The target was the transcription elongation factor GreA/GreB C-terminal domain-containing protein from Pseudobdellovibrionaceae.

Target sequence: MLNKSQLLKLLKDKTRQDLESALTAARNTYDVATHEDNKAENKYDTRGLEASYLAGAQAKRAADIKLTLDMFENLQLREFKEDSKIALTALIEIQHQDKSQLVFLLPRGGGLSVQIEGQGVQVITPESPLGKALIGRECGDVVEVPTGAILKEYEINQLS

Starting binder sequence: SIIEYLELEKEFLREIKRIMIRTLDIGLEKVKDDVDAEIEFFKAMAPPLLIIAEIDKEIIELEEEIEEEEEEEEEQ

The two are predicted to dock like this:
């Protein structure tokens, strides 16, 4: 049984790293855009306009990461038993054909993954196709999840 | 002269740019130790960076006008 508190700590550490990377990118865009040597080569040069849009996008990405970090820092973990219905903070083992995977159902951070004890864990949200399919289900249930043009069938093996 | 006027306008734009960048640098220094404030600072940066880019374009246009006027005076 994986330690969910340690899993959350790994997610916080990764999110802090991602936040620092996003802020570093924003600082670099600012430094380049305001540097004395940064001047247009001609009146059709779009580098200044592109820098202003890039800085905005980088700041919005940093803000989104900060929201995810704040959520992780205030998250209350719930314990689930095999007869529990899947809800937020469930750590779920699902199986497609011969392959199993671990997913962690959280309010934010979809797409994040970490390694713990040699196992990969991927964060999913209730708004994703897989998250929508899993909410309210139990161990032993089989769900069909749209994945692009196909439906994938998953069996819910474990819940914690 | 026309050239003197254009040079003065160009230098005025350079001074405006210098003041804007100094003001932004002061703002960034005040927020660098506060992640939430730093994020808000950068979220507000697109408009001033766009203005700086437009000032640079105007300076280039003035430089081209000055070159044109210098060529005309040499032909006289």
């Amino acid at each position: 049984m994986l330690n969910k508190s340690q899993l959350l700590k790994l997610l916080k550490d990764k999110t802090r790293q991602d936040l620092e990377s996003a802020l570093t990118a924003a600082r670099n865009t600012y430094d380049v855009a305001t540097h004395e040597d940064n001047k247009a080569e001609n009146k059709y040069d779009t580098r200044g306009l592109e820098a202003s849009y890039l800085a905005g996008a980088q700041a919005k990405r940093a803000a989104d990461i900060k929201l995810t970090l704040d959520m992780f820092e205030n998250l209350q973990l719930r314990e689930f038993k095999e007869d529990s219905k899947i809800a937020l903070t469930a750590l779920i083992e699902i199986q497609h054909q011969d392959k199993s995977q671990l997913v962690f159902l959280l309010p934010r951070g979809g797409g994040l993954s970490v390694q713990i004890e040699g196992q990969g864990v991927q964060v999913i949200t209730p708004e994703s196709p897989l998250g929508k399919a899993l909410i309210g289900r139990e161990c032993g249930d089989v769900v069909e999840v749209p994945t692009g043009a196909i439906l994938k069938e998953y069996e819910i093996n474990q819940l914690s | 002269s026309i050239i003197e006027y254009l040079e003065l306008e160009k230098e005025f734009l350079r001074e405006i740019k210098r003041i804007m960048i100094r003001t932004l640098d002061i703002g960034l220094e005040k927020v660098k130790d506060d992640v939430d404030a730093e994020i808000e600072f950068f979220k507000a940066m697109a408009p001033p960076l766009l203005i700086i880019a437009e000032i640079d374009k105007e300076i280039i246009e003035l430089e081209e006008e000055i070159e044109e006027e210098e060529e005309e005076e040499e032909e006289q």

Every structure and every effect on binding described here was computed with a structure prediction model; none was measured.

The first mutant combined three swaps in the starting design, Asp25Trp, Phe42Met and Leu50Gln, and it ranked far worse than the incumbent. Asp25, on the binder's first helix, had hydrogen-bonded to the target's Tyr30 through both its backbone and its side chain; Trp25 lay against Tyr30 and Thr34 and hydrogen-bonded only to Thr34. On the second helix, Phe42 had covered Ala26, Arg27 and Tyr30 of the target, and Met42 no longer reached Tyr30. Gln50 kept only marginal contact with Leu49 and Ser52. The whole pose also shifted, so the loss could not be assigned to one swap, though losing an aromatic ring beside Tyr30 probably did not help.

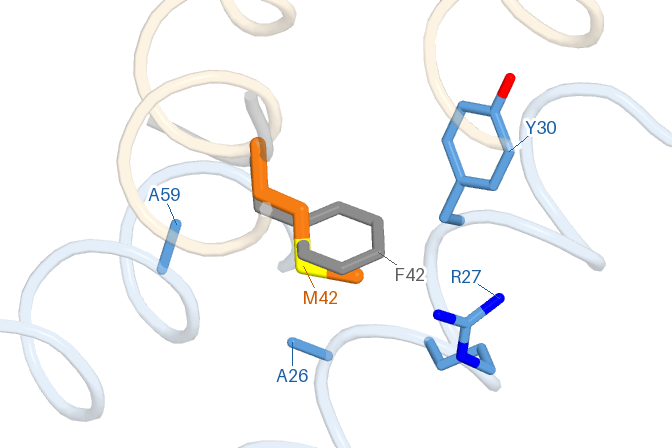
Close-up of Phe42Met, with the old side chain in gray, the new one in orange and target residues Ala26, Arg27, Tyr30 and Ala59 in blue. Dashes in these pictures mark polar contacts in a single prediction; the text follows the consensus of the predictions, so the two can differ.

The second mutant carried Leu28Ile, Phe42Arg and Lys43Ser, and its predicted binding was far weaker than the incumbent's. In the incumbent, Leu28 rested on the target's Tyr30, Phe42 covered Ala26, Arg27 and Tyr30, and Lys43 lay along Ala59. The model could not place the mutant reliably on the target, so there were no new contacts to compare. A likely contributor was Arg42, which would have brought a positive charge towards the target's own Arg27 in place of a greasy ring.

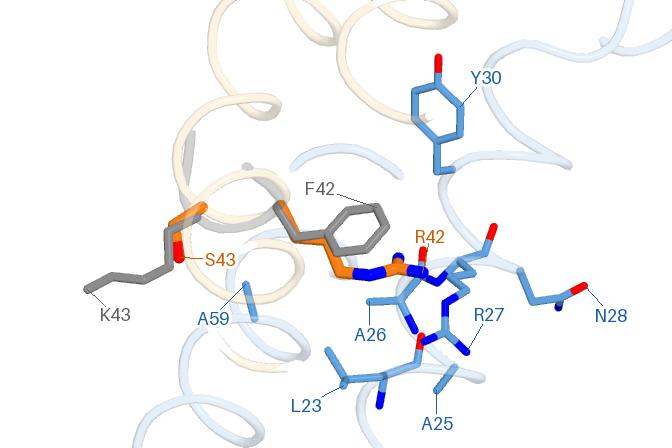
Close-up of Phe42Arg and Lys43Ser, with the mutant laid onto the earlier design's pose, near target residues Ala26, Arg27, Tyr30 and Ala59.

Next came Ala46Gln, Ile60Ala and Glu61Tyr, all on the second helix, and this mutant ranked better, so it became the incumbent with all three swaps. Ala46 had touched only Ser52 of the target; Gln46 reached Ser52, Tyr53 and Gly56. Ala60 kept the contacts of Ile60 with Ala40 and Asn42, despite its smaller size. Tyr61 stayed against the target's Lys43, as Glu61 had. Elsewhere, the binder's Lys17 gained a hydrogen bond to the backbone of Asn38. The longer, polar Gln46 plausibly contributed through its wider reach, but the three swaps were not separated.

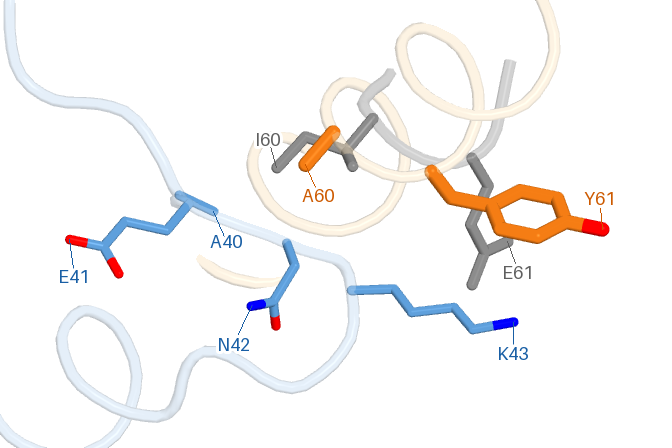
Close-up of Ile60Ala and Glu61Tyr beside target residues Ala40, Glu41, Asn42 and Lys43.

Leu24Ile and Tyr61Arg were then tried together, and predicted affinity was lower than the incumbent's. Ile24, on the first helix, still touched Tyr30, and Arg61 still lay by the target's Lys43. Around them, however, the backbone hydrogen bond from Asp25 to Tyr30 disappeared, as did the contacts of Phe41 with Tyr30 and of Leu49 with Ala33, while Leu50 gained Ser52. Placing Arg61 beside Lys43 set two positive charges close together, which may explain part of the loss. The incumbent kept Leu24 and Tyr61.

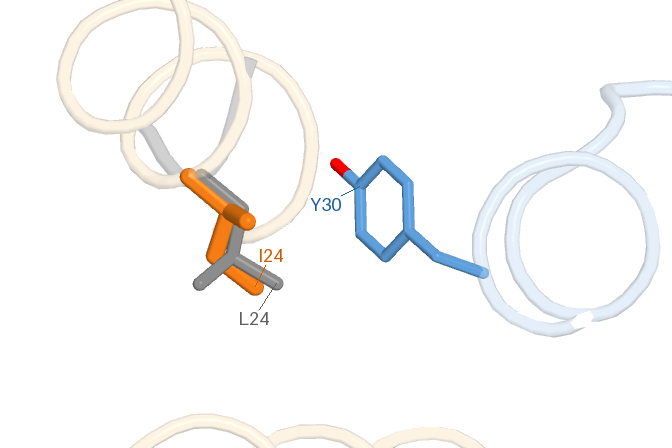
Close-up of Leu24Ile against target residue Tyr30.

The following mutant joined Ile21Leu on the first helix to Leu49Ile and Ala53Gln on the second, and the combination was computed to be strongly unfavorable. Leu21 kept the contact with Thr34, but Ile49 held only Ser52 where Leu49 had also touched Ala33. Ala53 had sat against Gly48; Gln53 instead hydrogen-bonded to the backbone of Asp45 and leaned on the target's Leu49. Lys17 lost its bond to Asn38, Gln46 lost Gly56 and Ala60 lost Ala40. The bulkier Gln53 may have been hard to fit beside Gly48, and its new hydrogen bond did not offset the predicted loss.

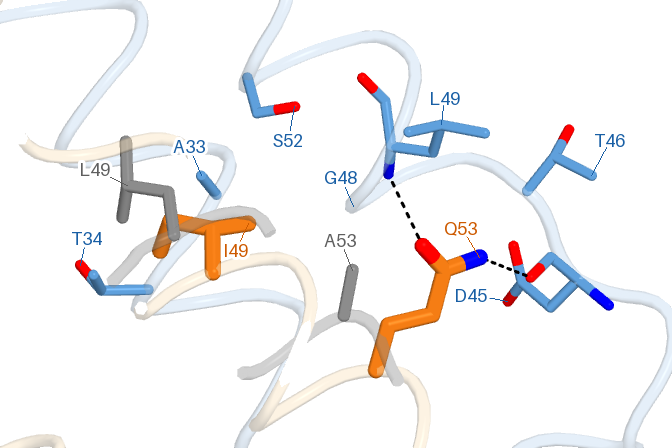
Close-up of Leu49Ile and Ala53Gln among target residues Ala33, Asp45, Gly48, Leu49 and Ser52.

Leu24Met and Asp56Asn made up the next mutant, which was expected to enhance affinity and replaced the incumbent. Met24 held the same Tyr30 contact as Leu24, and Asn56 stayed at the margin of Asn38 and Ala40, as Asp56 had. The hydrogen bond from Lys17 to the backbone of Asn38 was lost even so. The contacts therefore did not account for the gain, nor did they show which swap mattered more.

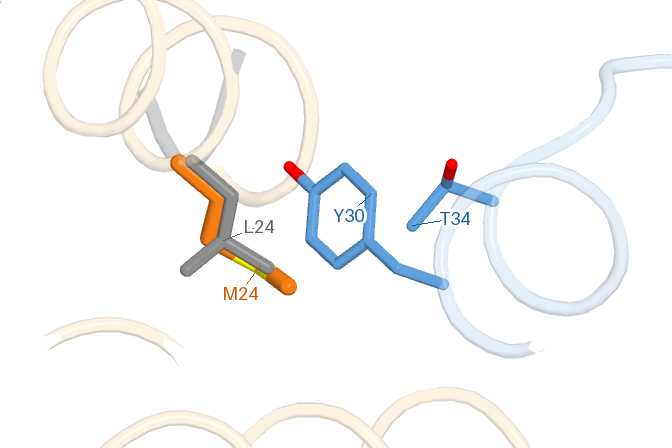
Close-up of Leu24Met near target residues Tyr30 and Thr34.

With Met24 and Asn56 now in place, Ile21Met, Leu50Ile and Ala53Gly were introduced, and the mutant ranked far worse. Met21 still touched Thr34 and Ile50 still touched the target's Leu49. Gly53, having no side chain, lost the contact that Ala53 had made with Gly48, and the backbone hydrogen bond from Asp25 to Tyr30 also went. Glycine tends to loosen a helix, which offers one possible reason, but the other two swaps could have contributed.

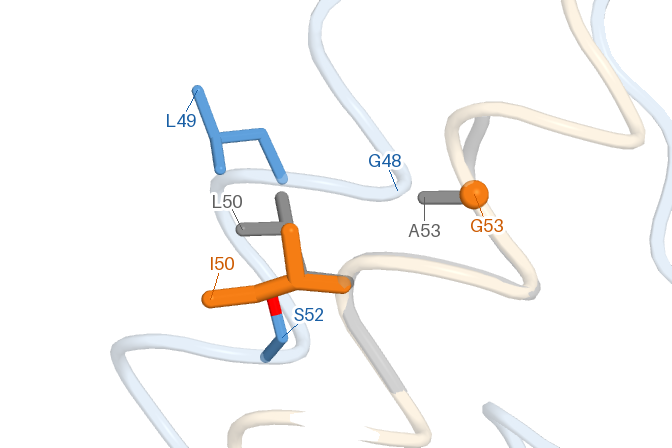
Close-up of Leu50Ile and Ala53Gly near target residues Gly48, Leu49 and Ser52.

Lys43Ile, Lys57Leu and Tyr61Glu were combined next, and predicted affinity was essentially unchanged, so the incumbent stood. Ile43 kept the contact with Ala59. Lys57 had lain near the target's Lys43, and Leu57 touched Lys43, Asp45 and Leu49. Glu61 remained beside Lys43. The binder's Leu49 gained Tyr30, Leu50 gained Tyr53 and Ala53 gained the target's Leu49, whereas Met45 lost Tyr30. The extra contacts brought no predicted benefit, and any opposing effects of the swaps could not be told apart.

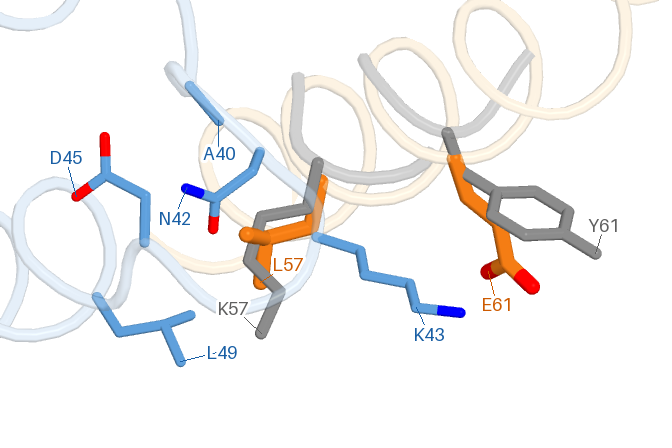
Close-up of Lys57Leu and Tyr61Glu around target residues Asn42, Lys43, Asp45 and Leu49.

Another mutant took Phe42Leu, Lys43Pro and Lys57Leu, and its predicted binding was far weaker. Leu42 touched Ala26 and Ala59 but gave up Arg27 and Tyr30, both of which Phe42 had covered. Pro43 still met Ala59, and Leu57 touched the target's Lys43 and Asp45. Glu38 gained Leu23, Gln46 gained a hydrogen bond to the backbone of Ser52 and Leu49 gained Tyr30, while Phe41 lost Tyr30. Proline fits poorly within a helix, so Lys43Pro was a plausible source of harm, though not one that could be isolated.

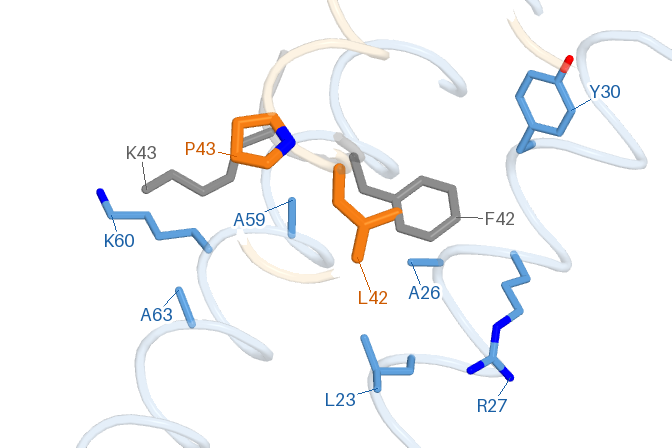
Close-up of Phe42Leu and Lys43Pro with target residues Ala26, Arg27, Tyr30 and Ala59.

Ile21Met, Met24Arg and Glu64Asp followed, and this mutant too was computed to be far less favorable than the incumbent. Met21 kept Thr34, and Arg24 kept Tyr30. Asp64 no longer came near the target, although Glu64 had only grazed Asn42 and Lys43. The backbone hydrogen bond from Asp25 to Tyr30 was lost. Replacing the uncharged Met24 with a charged arginine may have suited this spot poorly, but Ile21Met was present as well.

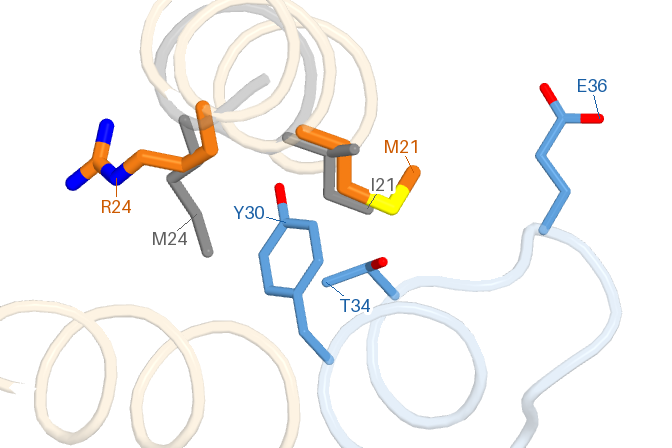
Close-up of Ile21Met and Met24Arg near target residues Tyr30, Thr34 and Glu36.

The mutant bearing Phe41Tyr, Leu50Asn and Asn56Ile was expected to reduce affinity. Tyr41 lost the contact that Phe41 had made with the target's Tyr30. Asn50 still touched Leu49 and added a hydrogen bond to Ser52, and Ile56 settled against Asn38, Lys39 and Ala40. Lys57 lost its contact with Lys43. Two of the three positions thus gained contacts while the prediction worsened; the lost Phe41 contact was one possible reason.

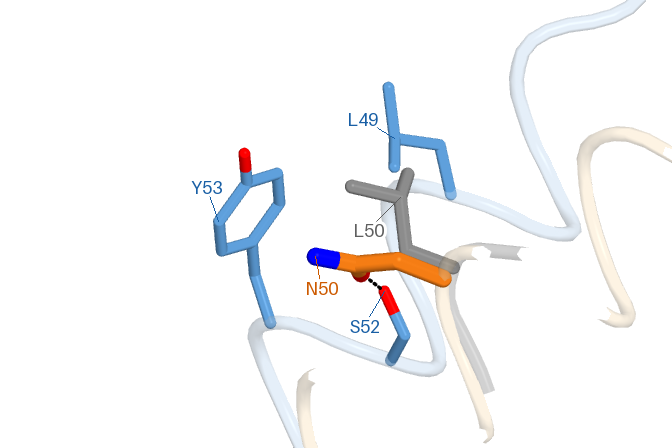
Close-up of Leu50Asn beside target residues Leu49, Ser52 and Tyr53.

Leu28Lys, Leu49Ile and Tyr61Met were then brought together, and predicted binding was stronger, making this mutant the incumbent. Lys28 stayed against Tyr30, as Leu28 had, and added a salt bridge with the target's Asp31. Ile49 touched Tyr30 as well as Ala33 and Ser52, and Met61 remained on Lys43. Met24 gained a backbone hydrogen bond to Tyr30, and Glu38 gained Leu23. Pairing a positive lysine with a negative aspartate probably helped, though the swaps were not tested singly.

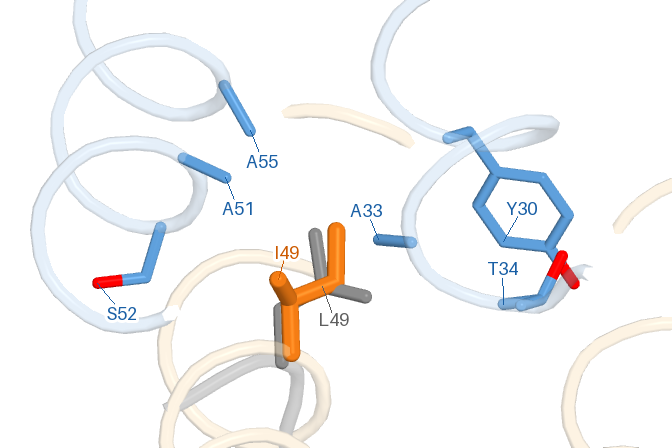
Close-up of Leu49Ile among target residues Tyr30, Ala33, Ser52 and Ala55.

On this new incumbent, Lys17Arg, Phe42Lys and Met61Ile were tried, and the mutant ranked far worse. Lys17 had been only at the edge of Asn38, Phe42 had covered Ala26, Arg27 and Tyr30, and Met61 had rested on the target's Lys43. The mutant's position on the target was too uncertain for its contacts to be read. Lys42 would have put a positive charge near Arg27 where a ring had been, a likely but unproven cause.

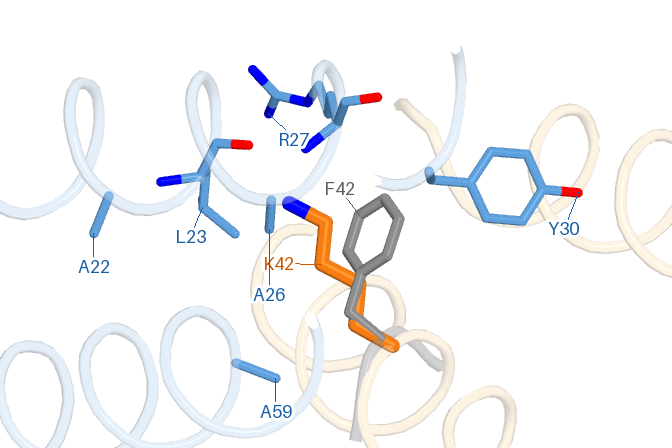
Close-up of Phe42Lys, with the mutant laid onto the earlier design's pose, near target residues Ala26, Arg27, Tyr30 and Ala59.

Asp25Asn, Pro47Gly and Glu58Gln produced no meaningful change in predicted affinity, and the incumbent was retained. Asn25 preserved both hydrogen bonds to Tyr30, one from its backbone and one from its side chain. Positions 47 and 58 had no lasting contact with the target before or after. The negative charge of Asp25 therefore seemed less important than its capacity to hydrogen-bond, which asparagine shares.

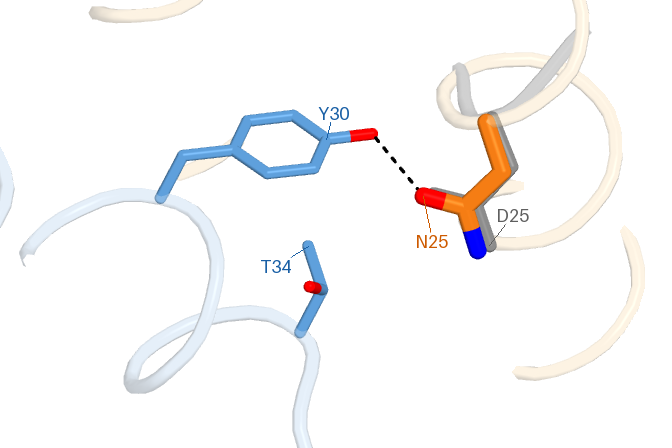
Close-up of Asp25Asn near target residues Tyr30 and Thr34.

Lys17Ile was next paired with Asp36Glu, and predicted affinity was far lower. Asp36, on the second helix, had formed a salt bridge with the target's Lys66 while lying close to the like-charged Asp70; Lys17 had only skirted Asn38. No trustworthy placement of the mutant emerged. Glu36 kept the negative charge and was merely longer, so the known contacts did not explain so large a drop.

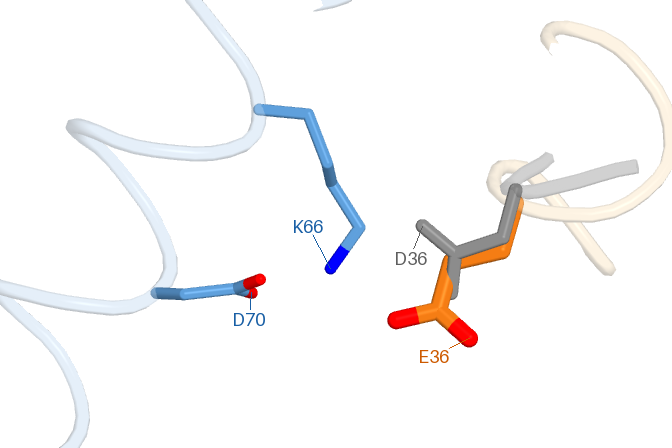
Close-up of Asp36Glu near target residues Lys66 and Asp70.

Lys28Glu, Glu38Gln and Ile39Pro were also combined, and the mutant ranked far worse than the incumbent. Lys28 had paired with Asp31 and touched Tyr30; Glu38 had paired with Arg27 and touched Leu23; Ile39 had covered Ala62, Ala63 and Lys66. The mutant was not placed confidently, so its own contacts were unknown. Reversing one paired charge and removing another probably weakened the fit, with Ile39Pro a further possible cause.

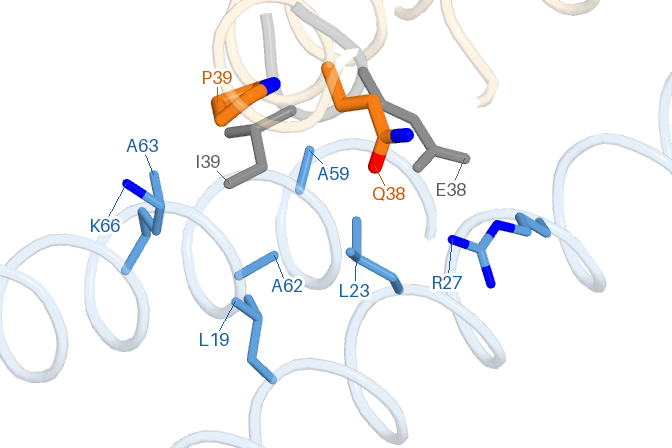
Close-up of Ile39Pro and Glu38Gln, with the mutant laid onto the earlier design's pose, near target residues Leu23, Arg27, Ala62, Ala63 and Lys66.

The overall best was therefore the mutant that introduced Lys28, Ile49 and Met61, which also carried Met24, Gln46, Asn56 and Ala60 from earlier rounds. It ranked far better than the starting design.

Final binder sequence: SIIEYLELEKEFLREIKRIMIRTMDIGKEKVKDDVDAEIEFFKAMQPPILIIAEINKEIAMLEEEIEEEEEEEEEQ

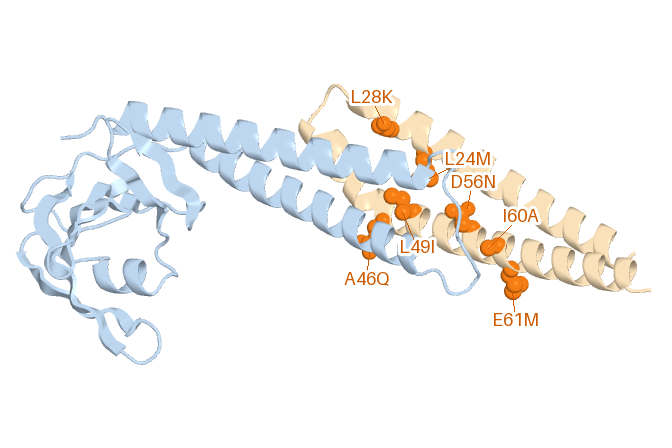
The whole final complex, with the target in pale blue, the binder in pale orange and side chains that differ from the start as orange spheres.

The predictions favored a binder that met the target's Tyr30 from both of its helices. Position 42 called for phenylalanine against Ala26, Arg27 and Tyr30: methionine, leucine, arginine and lysine all appeared in far worse mutants, though always with other swaps. Position 25 favored a small side chain able to hydrogen-bond to Tyr30, with asparagine apparently as good as aspartate. Position 24 favored uncharged methionine, and position 28 favored lysine, which could pair with Asp31; glutamate there is probably best avoided.

Farther along the second helix, acidic residues at 36 and 38 matched Lys66 and Arg27, and Ile39 covered the nearby alanines. Alanine at 53 suited the space by Gly48, since mutants with glutamine or glycine there fell far behind. Isoleucine at 21 and leucine at 50 were also best left alone, on evidence shared with other swaps. Isoleucine at 49 appeared in both a far worse and a better mutant, so its value seemed to depend on its companions. Gln46 was favored for its reach towards Ser52 and Gly56. Near the target's Lys43, position 61 accepted tyrosine and methionine, while arginine coincided with a loss. New prolines within the second helix and positive charges facing Arg27 are the clearest things to avoid, although no swap was ever tested alone.